Side-chain substitutions in a nanobody directed at fertility inhibition protein

The target was fertility inhibition protein, a bacterial RNA-binding protein that helps repress plasmid transfer. Its site was largely helical and rich in arginine and lysine, with an adjoining loop of mostly small or nonpolar residues. All structures and binding effects described here were predicted by computation, and none was measured in a laboratory.

Target sequence: MTEQKRPVLTLKRKTEGETLVRSRKTIINVTTPPKWKVKKQKLAEKAAREAELAAKKAQARQALSIYLNLPTLDDAVNTLKPWWPGLFDGDTPRLLACGIRDVLLEDVAQRNIPLSHKKLRRALKAITRSESYLCAMKAGACRYDTEGYVTEHISQEEEAYAAERLDKIRRQNRIKAELQAVLDEK

Starting nanobody sequence: EVQLLESGGGLVQPGGSLRLSCAASGRPIRYYTLAWFRQAPGKERELVSEIDSDGSTNYADSVKGRFTISRDNSKNTLYLQMNSLKPEDTAVYYCNAERERAPDDDDYWGQGTLVTVSS

Predicted structure:
Amino acid sequence: MTEQKRPVLTLKRKTEGETLVRSRKTIINVTTPPKWKVKKQKLAEKAAREAELAAKKAQARQALSIYLNLPTLDDAVNTLKPWWPGLFDGDTPRLLACGIRDVLLEDVAQRNIPLSHKKLRRALKAITRSESYLCAMKAGACRYDTEGYVTEHISQEEEAYAAERLDKIRRQNRIKAELQAVLDEK
Amino acid sequence: EVQLLESGGGLVQPGGSLRLSCAASGRPIRYYTLAWFRQAPGKERELVSEIDSDGSTNYADSVKGRFTISRDNSKNTLYLQMNSLKPEDTAVYYCNAERERAPDDDDYWGQGTLVTVSS
């Protein structure tokens, strides 16, 4: 037997009872509603909770929409590595030479690579905004061209900038994960 | 360290025209690829047009022939001339700047200007 009661119940309240039962000189409101009213109230409460969850998910989708929808790091590597294996050590992206974007765009045109400007730029952003890439930007680390040759080294100024970016990216990734968790409820 | 401020949005009837401006400050834009993005309610932000430092341009198919991107490096300003506007062009338009030689620099974004095309 469930304890639906409580003073309220019984407490309670009364108060909106529709059936009266009591001794001869007293009137008691029976505050326990009929089963059909309890069922109706539970359905309404369920609908309200479902509406609240739907609204919460809609807010999360709106909040997520301000971020670029970049590919995963793995997808970005799979997009670029077949055409420019020299930019990678295994599956790990190397730090990219200054000016690399224009080199890649020109090479796409010259070799008729079936890779759109949009897809190329999004893959590069997915790599350079990854935590592992930013962590690797330490003073003295090498940048590489498409053939795998060293072109430049990371300066102390670039390392400091990368550390600021890494903090920002970590904060953004936590926010995105929280919003995605809301979307994944039930 | 580049700050971008869009202006020129507003309400316009279908077939009308608007000219958007994006004033940049903090650094000269001559070494940047500049772009306009737009975001309609409930949709992802999408590239509308871009112009690189040598003046080469690219347009989304949906706006080719109707929109013209331009830049004035002496005024540190990016423009978008929008002609033959359609209700589908209704969106918040964002200015974007990306430093061409620094592949791992963050993009800079403006706060957006609303364009509404409706009768």

Residues are numbered sequentially along each chain, without an antibody numbering scheme. Both chains began with an R101, so their owners must be kept distinct. The binder made most of its contacts through CDR3, its third antigen-binding loop. Each candidate was built from and compared with the best design so far, called the template, which was initially the starting nanobody.

1. The first candidate combined E98→R and D105→G in CDR3. Binder E98 had formed salt bridges with target R101, R121 and K125, while D105 had rested against target Y161. The pair likely made a far looser binder than the template, which was kept. No reliable pose emerged. Reversing a charge beside three basic residues was a plausible cause, but the glycine could also have contributed.

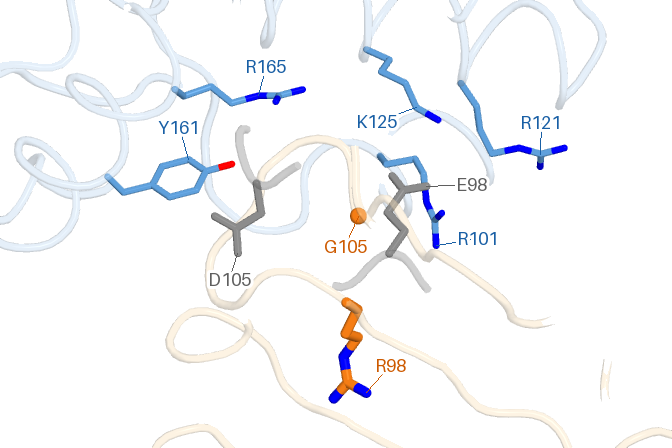
E98→R and D105→G with target R101, R121, K125, Y161 and R165, showing old side chains in gray, new ones in orange and target residues in blue. Each close-up shows one of several predicted models, with close polar atoms joined by dashes; the text follows the consensus of the predictions, so the two can differ.

2. D105→G was made alone, removing the binder side chain that lay against target Y161. The candidate was predicted to bind much worse and could not be placed with confidence. Glycine gave up both packing and charge while adding backbone freedom, any of which might have unsettled the loop.

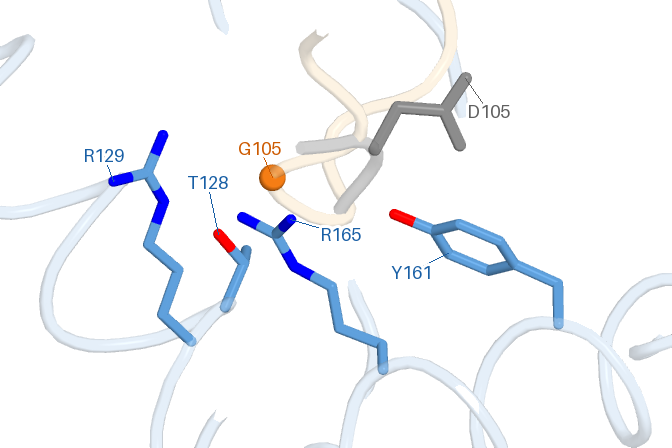
D105→G with target T128, R129, Y161 and R165.

3. R101→V was paired with D106→E. Binder R101 had made a backbone-to-backbone hydrogen bond with target G99. Binder D106 had bridged to target R129 and K168, hydrogen-bonded to Y161 through backbone and packed against R165. The combination appeared highly detrimental to predicted binding, and the pose became uncertain. Glutamate preserved the charge but lengthened its reach; its effect could not be separated from the valine's.

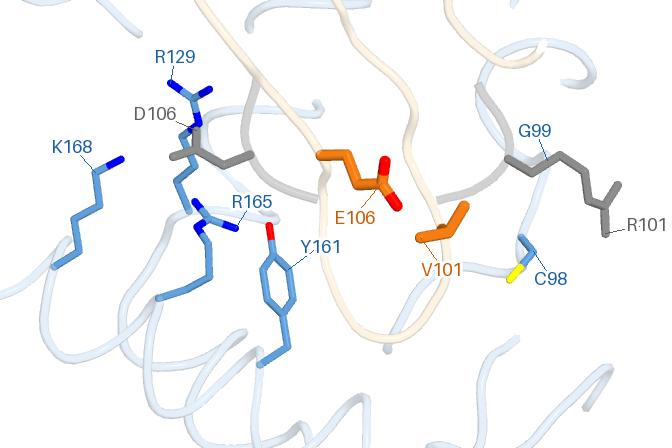
R101→V and D106→E, overlaid on the template pose, with target G99, R129, Y161, R165 and K168.

4. E98→R alone replaced the binder acid that paired with target R101, R121 and K125. The substitution greatly reduced computed affinity. The nanobody adopted a different pose, in which R98 made no consistent target contact. Repulsion from the basic cluster, in place of attraction, was the likely reason.

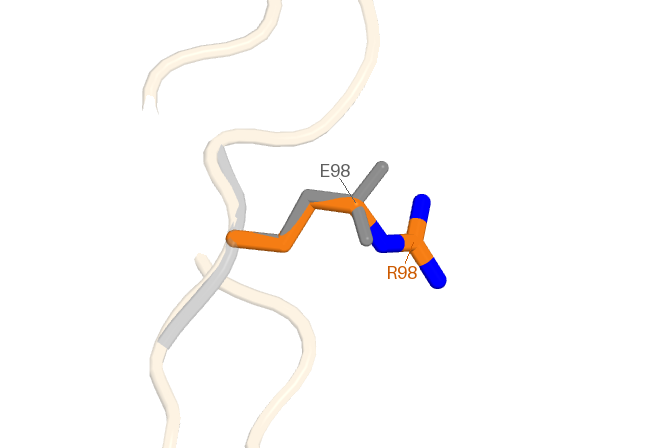
E98→R with the template overlaid on the new pose, where no target residue is near enough to be drawn.

5. D105→L put a nonpolar side chain of similar shape where the binder's aspartate had touched target Y161. This pushed predicted binding sharply downward, leaving no dependable pose. Leucine might have been expected to suit an aromatic neighbor, so the result suggested that the charge, near target R165, mattered more than nonpolar packing.

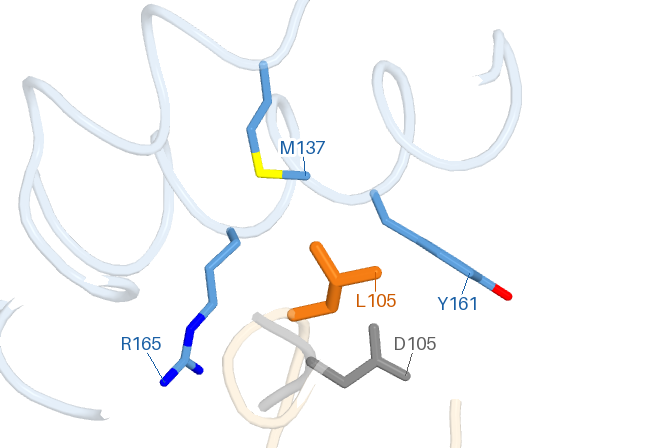
D105→L with target M137, Y161 and R165.

6. R101→V was made alone, at the binder residue whose backbone bonded to target G99. It likely made the binder far looser than the template, and no convincing complex formed. A backbone bond does not require arginine, so the contacts did not explain the loss. Valine branches close to the main chain and may have disturbed the loop's shape.

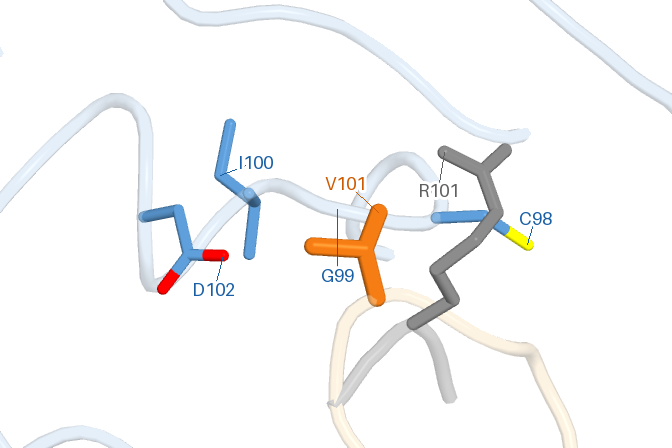
R101→V, overlaid on the template pose, with target C98, G99, I100 and D102.

7. D107→N exchanged an acid for its neutral amide where the binder had formed salt bridges with target K125 and R129. The candidate was modelled as binding much worse, with no well-defined pose. Because the side chain hardly changed in size, the negative charge itself was probably what this position needed.

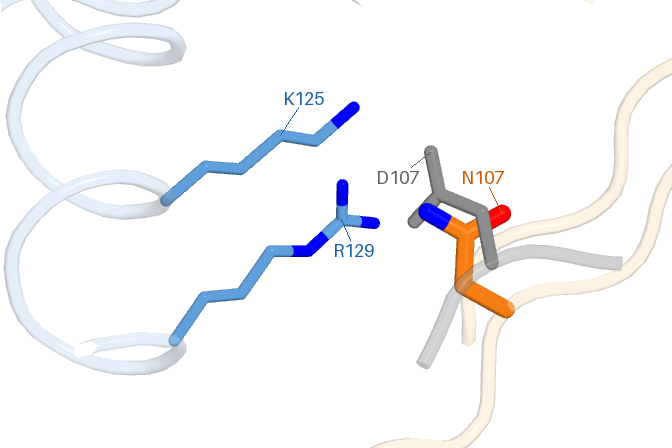
D107→N, overlaid on the template pose, with target K125 and R129.

8. E50→Y in CDR2 accompanied D106→Y in CDR3. Binder E50 had paired with target R121, and D106 with R129 and K168. Together they appeared severely detrimental to predicted binding, and the nanobody's placement was unreliable. Trading two acids for bulky neutral rings probably suited the basic surface poorly, although the blame could not be divided.

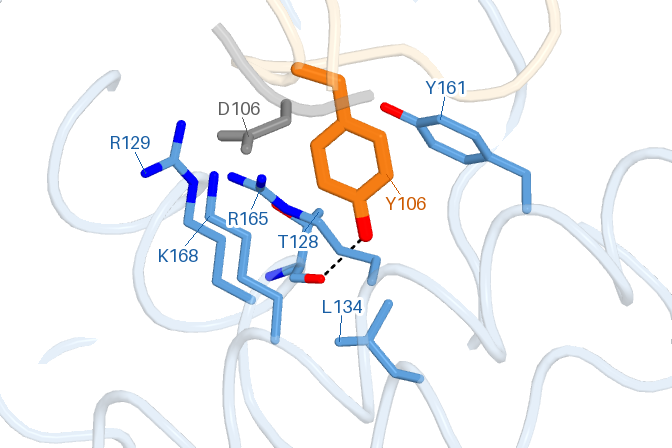
D106→Y with target R129, Y161, R165 and K168.

9. P103→K replaced the binder proline that nestled against target L96 and I100. The substitution reduced expected affinity by a large margin and yielded no trustworthy pose. Lysine presumably cost the loop its rigidity while bringing a charge to a nonpolar patch.

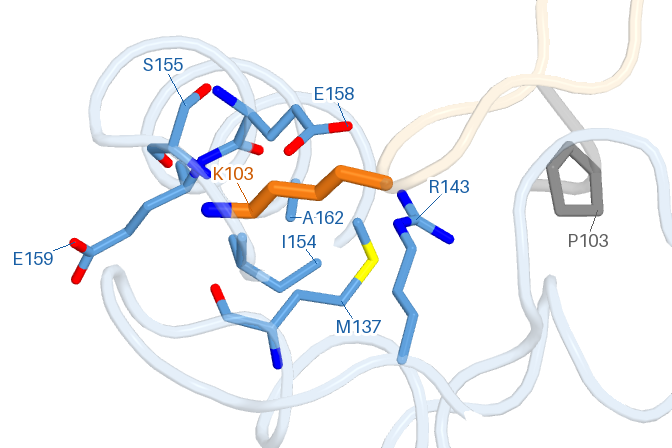
P103→K, overlaid on the template pose, with target M137, R143, E158 and E159.

10. N58→Y in CDR2 was combined with R101→Y. Binder N58 had made no lasting target contact, while R101 had bonded to the backbone of target G99. The pair drove predicted binding steeply downward, and the pose was unresolved. The contacts offered no explanation, and neither tyrosine could be judged separately.

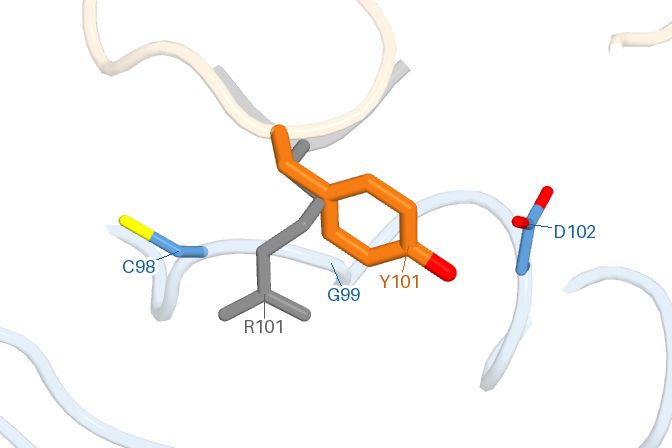
R101→Y, overlaid on the template pose, with target C98, G99 and D102.

11. D104→S was joined with D106→E. Binder D104 had packed against target T128, Y133 and M137, hydrogen-bonded to Y133 and, through backbone, R165, and formed a salt bridge with R143. D106 had paired with target R129 and K168. The result was likely a much looser binder, without a credible pose. Serine could not supply the salt bridge, though the longer acid at 106 may also have fitted badly.

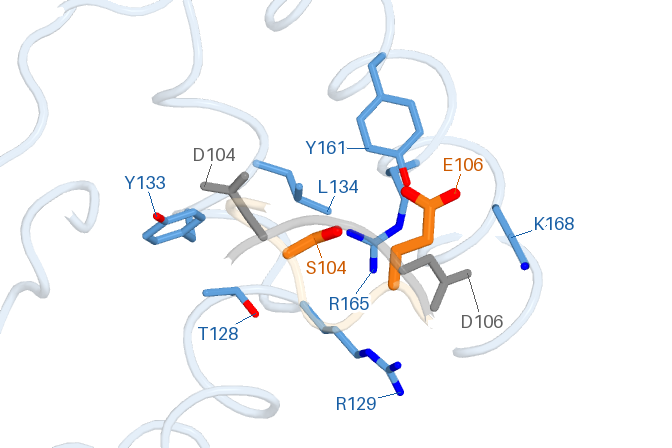
D104→S and D106→E, overlaid on the template pose, with target T128, R129, Y133, R165 and K168.

12. R101→I and D105→Y altered the binder residues that met target G99 and Y161, respectively. The candidate was predicted to bind far worse and had no secure placement. Isoleucine branches like valine, and tyrosine removed the acid at 105, so either might have repeated an earlier difficulty.

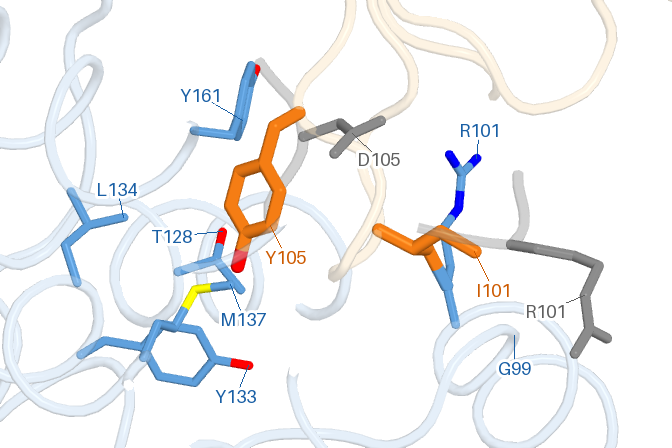
R101→I and D105→Y with target G99, R101, Y133, M137 and Y161.

13. D105→M offered a flexible, unbranched side chain in place of the binder aspartate beside target Y161. It appeared detrimental to predicted binding, though less so than glycine or leucine, and the template stood. M105 still packed against Y161, but binder E98 lost its salt bridge to target R121. Flexibility perhaps let methionine fit without making up for the missing charge.

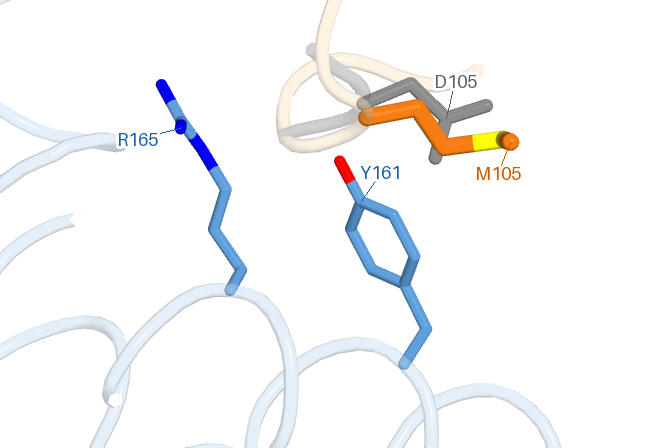
D105→M with target Y161 and R165.

14. D105→E lengthened the binder acid beside target Y161 by one methylene group. The substitution enhanced computed affinity, and this candidate became the template. E105 only grazed target Y161 and R165, so direct contacts did not account for the gain. Glutamate may have combined methionine's flexibility with a negative charge suited to the basic surroundings.

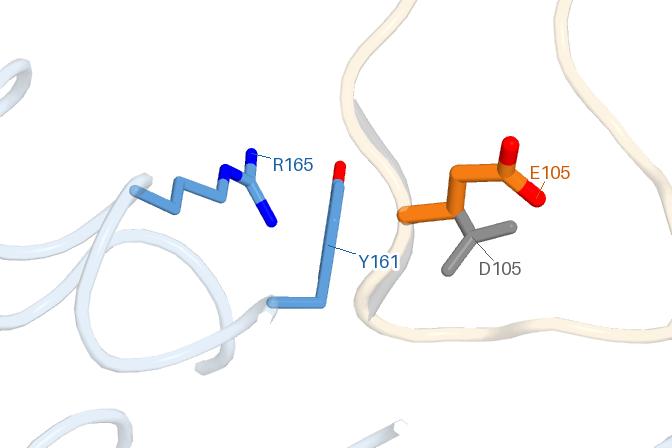
D105→E with target Y161 and R165.

15. E98→Y and R101→Y were introduced into the E105 template. There, binder E98 had bridged to target R121 and K125, and R101 had both packed against and backbone-bonded to target G99. The pair sent predicted binding far downward, with no reliable pose. Losing the acid at 98 was a reasonable suspect, as in candidate 4, but was not isolated here.

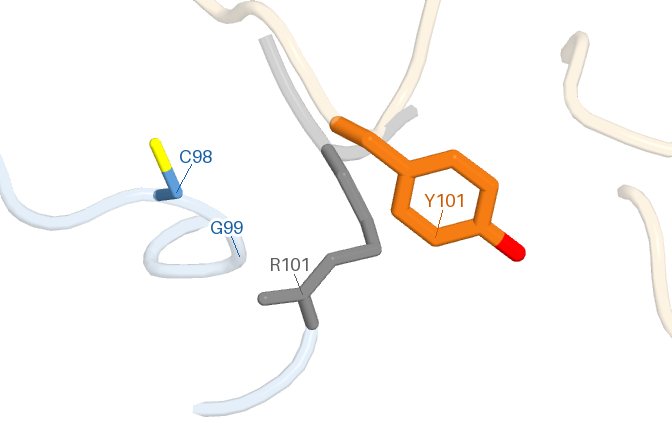
R101→Y, overlaid on the template pose, with target C98 and G99.

16. P103→Y was paired with D104→L. Binder P103 had contacted target L96 and I100 and made a backbone hydrogen bond with T128, while D104 had held target Y133 and R143 through polar contacts. These substitutions likely made the binder far looser than the template, and its position became uncertain. The loop probably suffered from losing its rigid residue, its well-connected acid, or both.

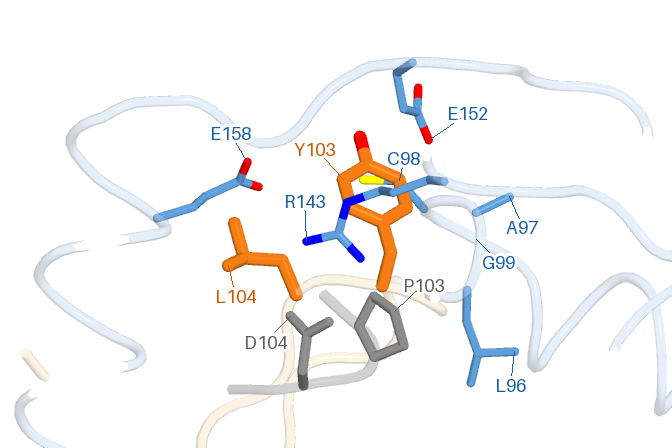
P103→Y and D104→L, overlaid on the template pose, with target L96, A97, C98 and R143.

17. T33→D in CDR1 accompanied the reversion E105→D. Binder T33 had hydrogen-bonded to target R101, and E105 had brushed target Y161 and R165. The candidate was modelled as binding much worse, so E105 was retained. D33 gained a salt bridge with target R101, and D105 lightly touched R165. However, binder R101 stopped packing against target G99, and binder D106 lost a salt bridge with R165. The new ion pair apparently could not offset the changes in CDR3.

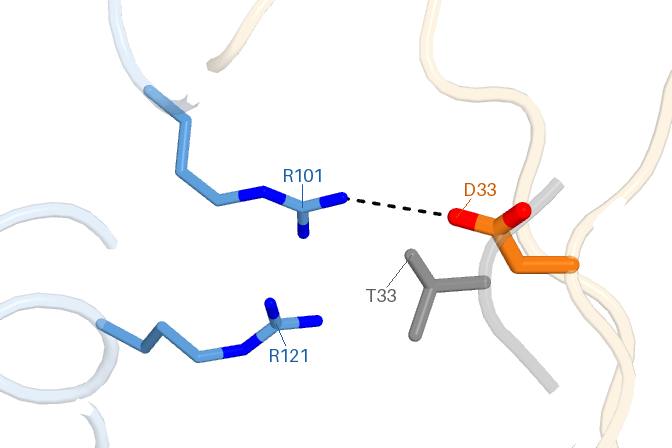
T33→D with target R101 and R121.

18. R101→Y was combined with A102→I. Binder R101 had lain against target G99 and bonded to its backbone, while A102 had made no persistent contact. The pair appeared beneficial to predicted binding and was carried forward. Y101 kept the backbone bond and packed against target C98 and G99, and I102 just reached C98. Binder P103 gained packing on target A97 but lost its hydrogen bond with T128. Broader nonpolar contact with the target loop was a plausible reason, though neither substitution earned the credit alone. The losses in candidates 10 and 15 suggested that Y101's effect depended on its accompanying substitutions.

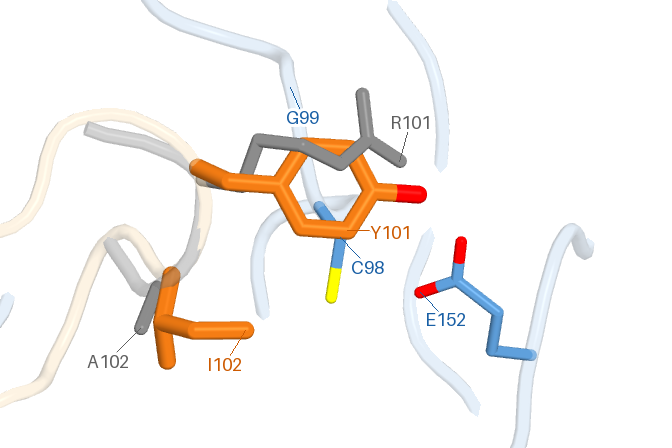
R101→Y and A102→I with target C98, G99 and E152.

The best design overall was candidate 18, which carried R101→Y, A102→I and D105→E. It was predicted to bind far better than the starting nanobody, with a confidently modelled interface.

Final nanobody sequence: EVQLLESGGGLVQPGGSLRLSCAASGRPIRYYTLAWFRQAPGKERELVSEIDSDGSTNYADSVKGRFTISRDNSKNTLYLQMNSLKPEDTAVYYCNAEREYIPDEDDYWGQGTLVTVSS

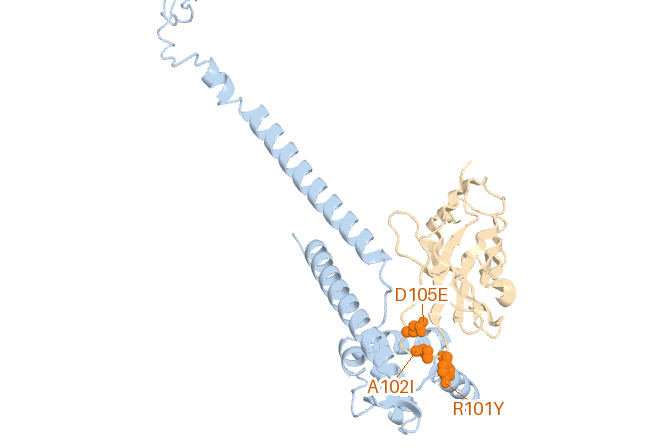
The final complex, with the target in pale blue, the binder in pale orange and side chains that differ from the start as orange spheres.

The predictions favored a binder that met the target's basic residues with well-placed acids. Binder E98 faced target R101, R121 and K125, and D107 faced K125 and R129; single substitutions supported keeping both charges. Binder D104 paired with target R143, D106 with R129 and K168, and E50 with R121, although these three were changed only in combinations. At binder position 105, glutamate was preferred to aspartate, and aspartate to every neutral residue tried.

Against target L96 through G99, the predictions favored binder Y101 and I102 together, followed by a compact, rigid P103, with the backbone bond to target G99 preserved. Outside CDR3, binder T33 and Q39 hydrogen-bonded to target R101 and S65, respectively, and W109 packed against target L68. The changes to avoid were neutralizing or reversing the CDR3 acids, placing valine at binder position 101, and replacing P103 with lysine. An added salt bridge was no assurance of better predicted binding when contacts elsewhere were lost.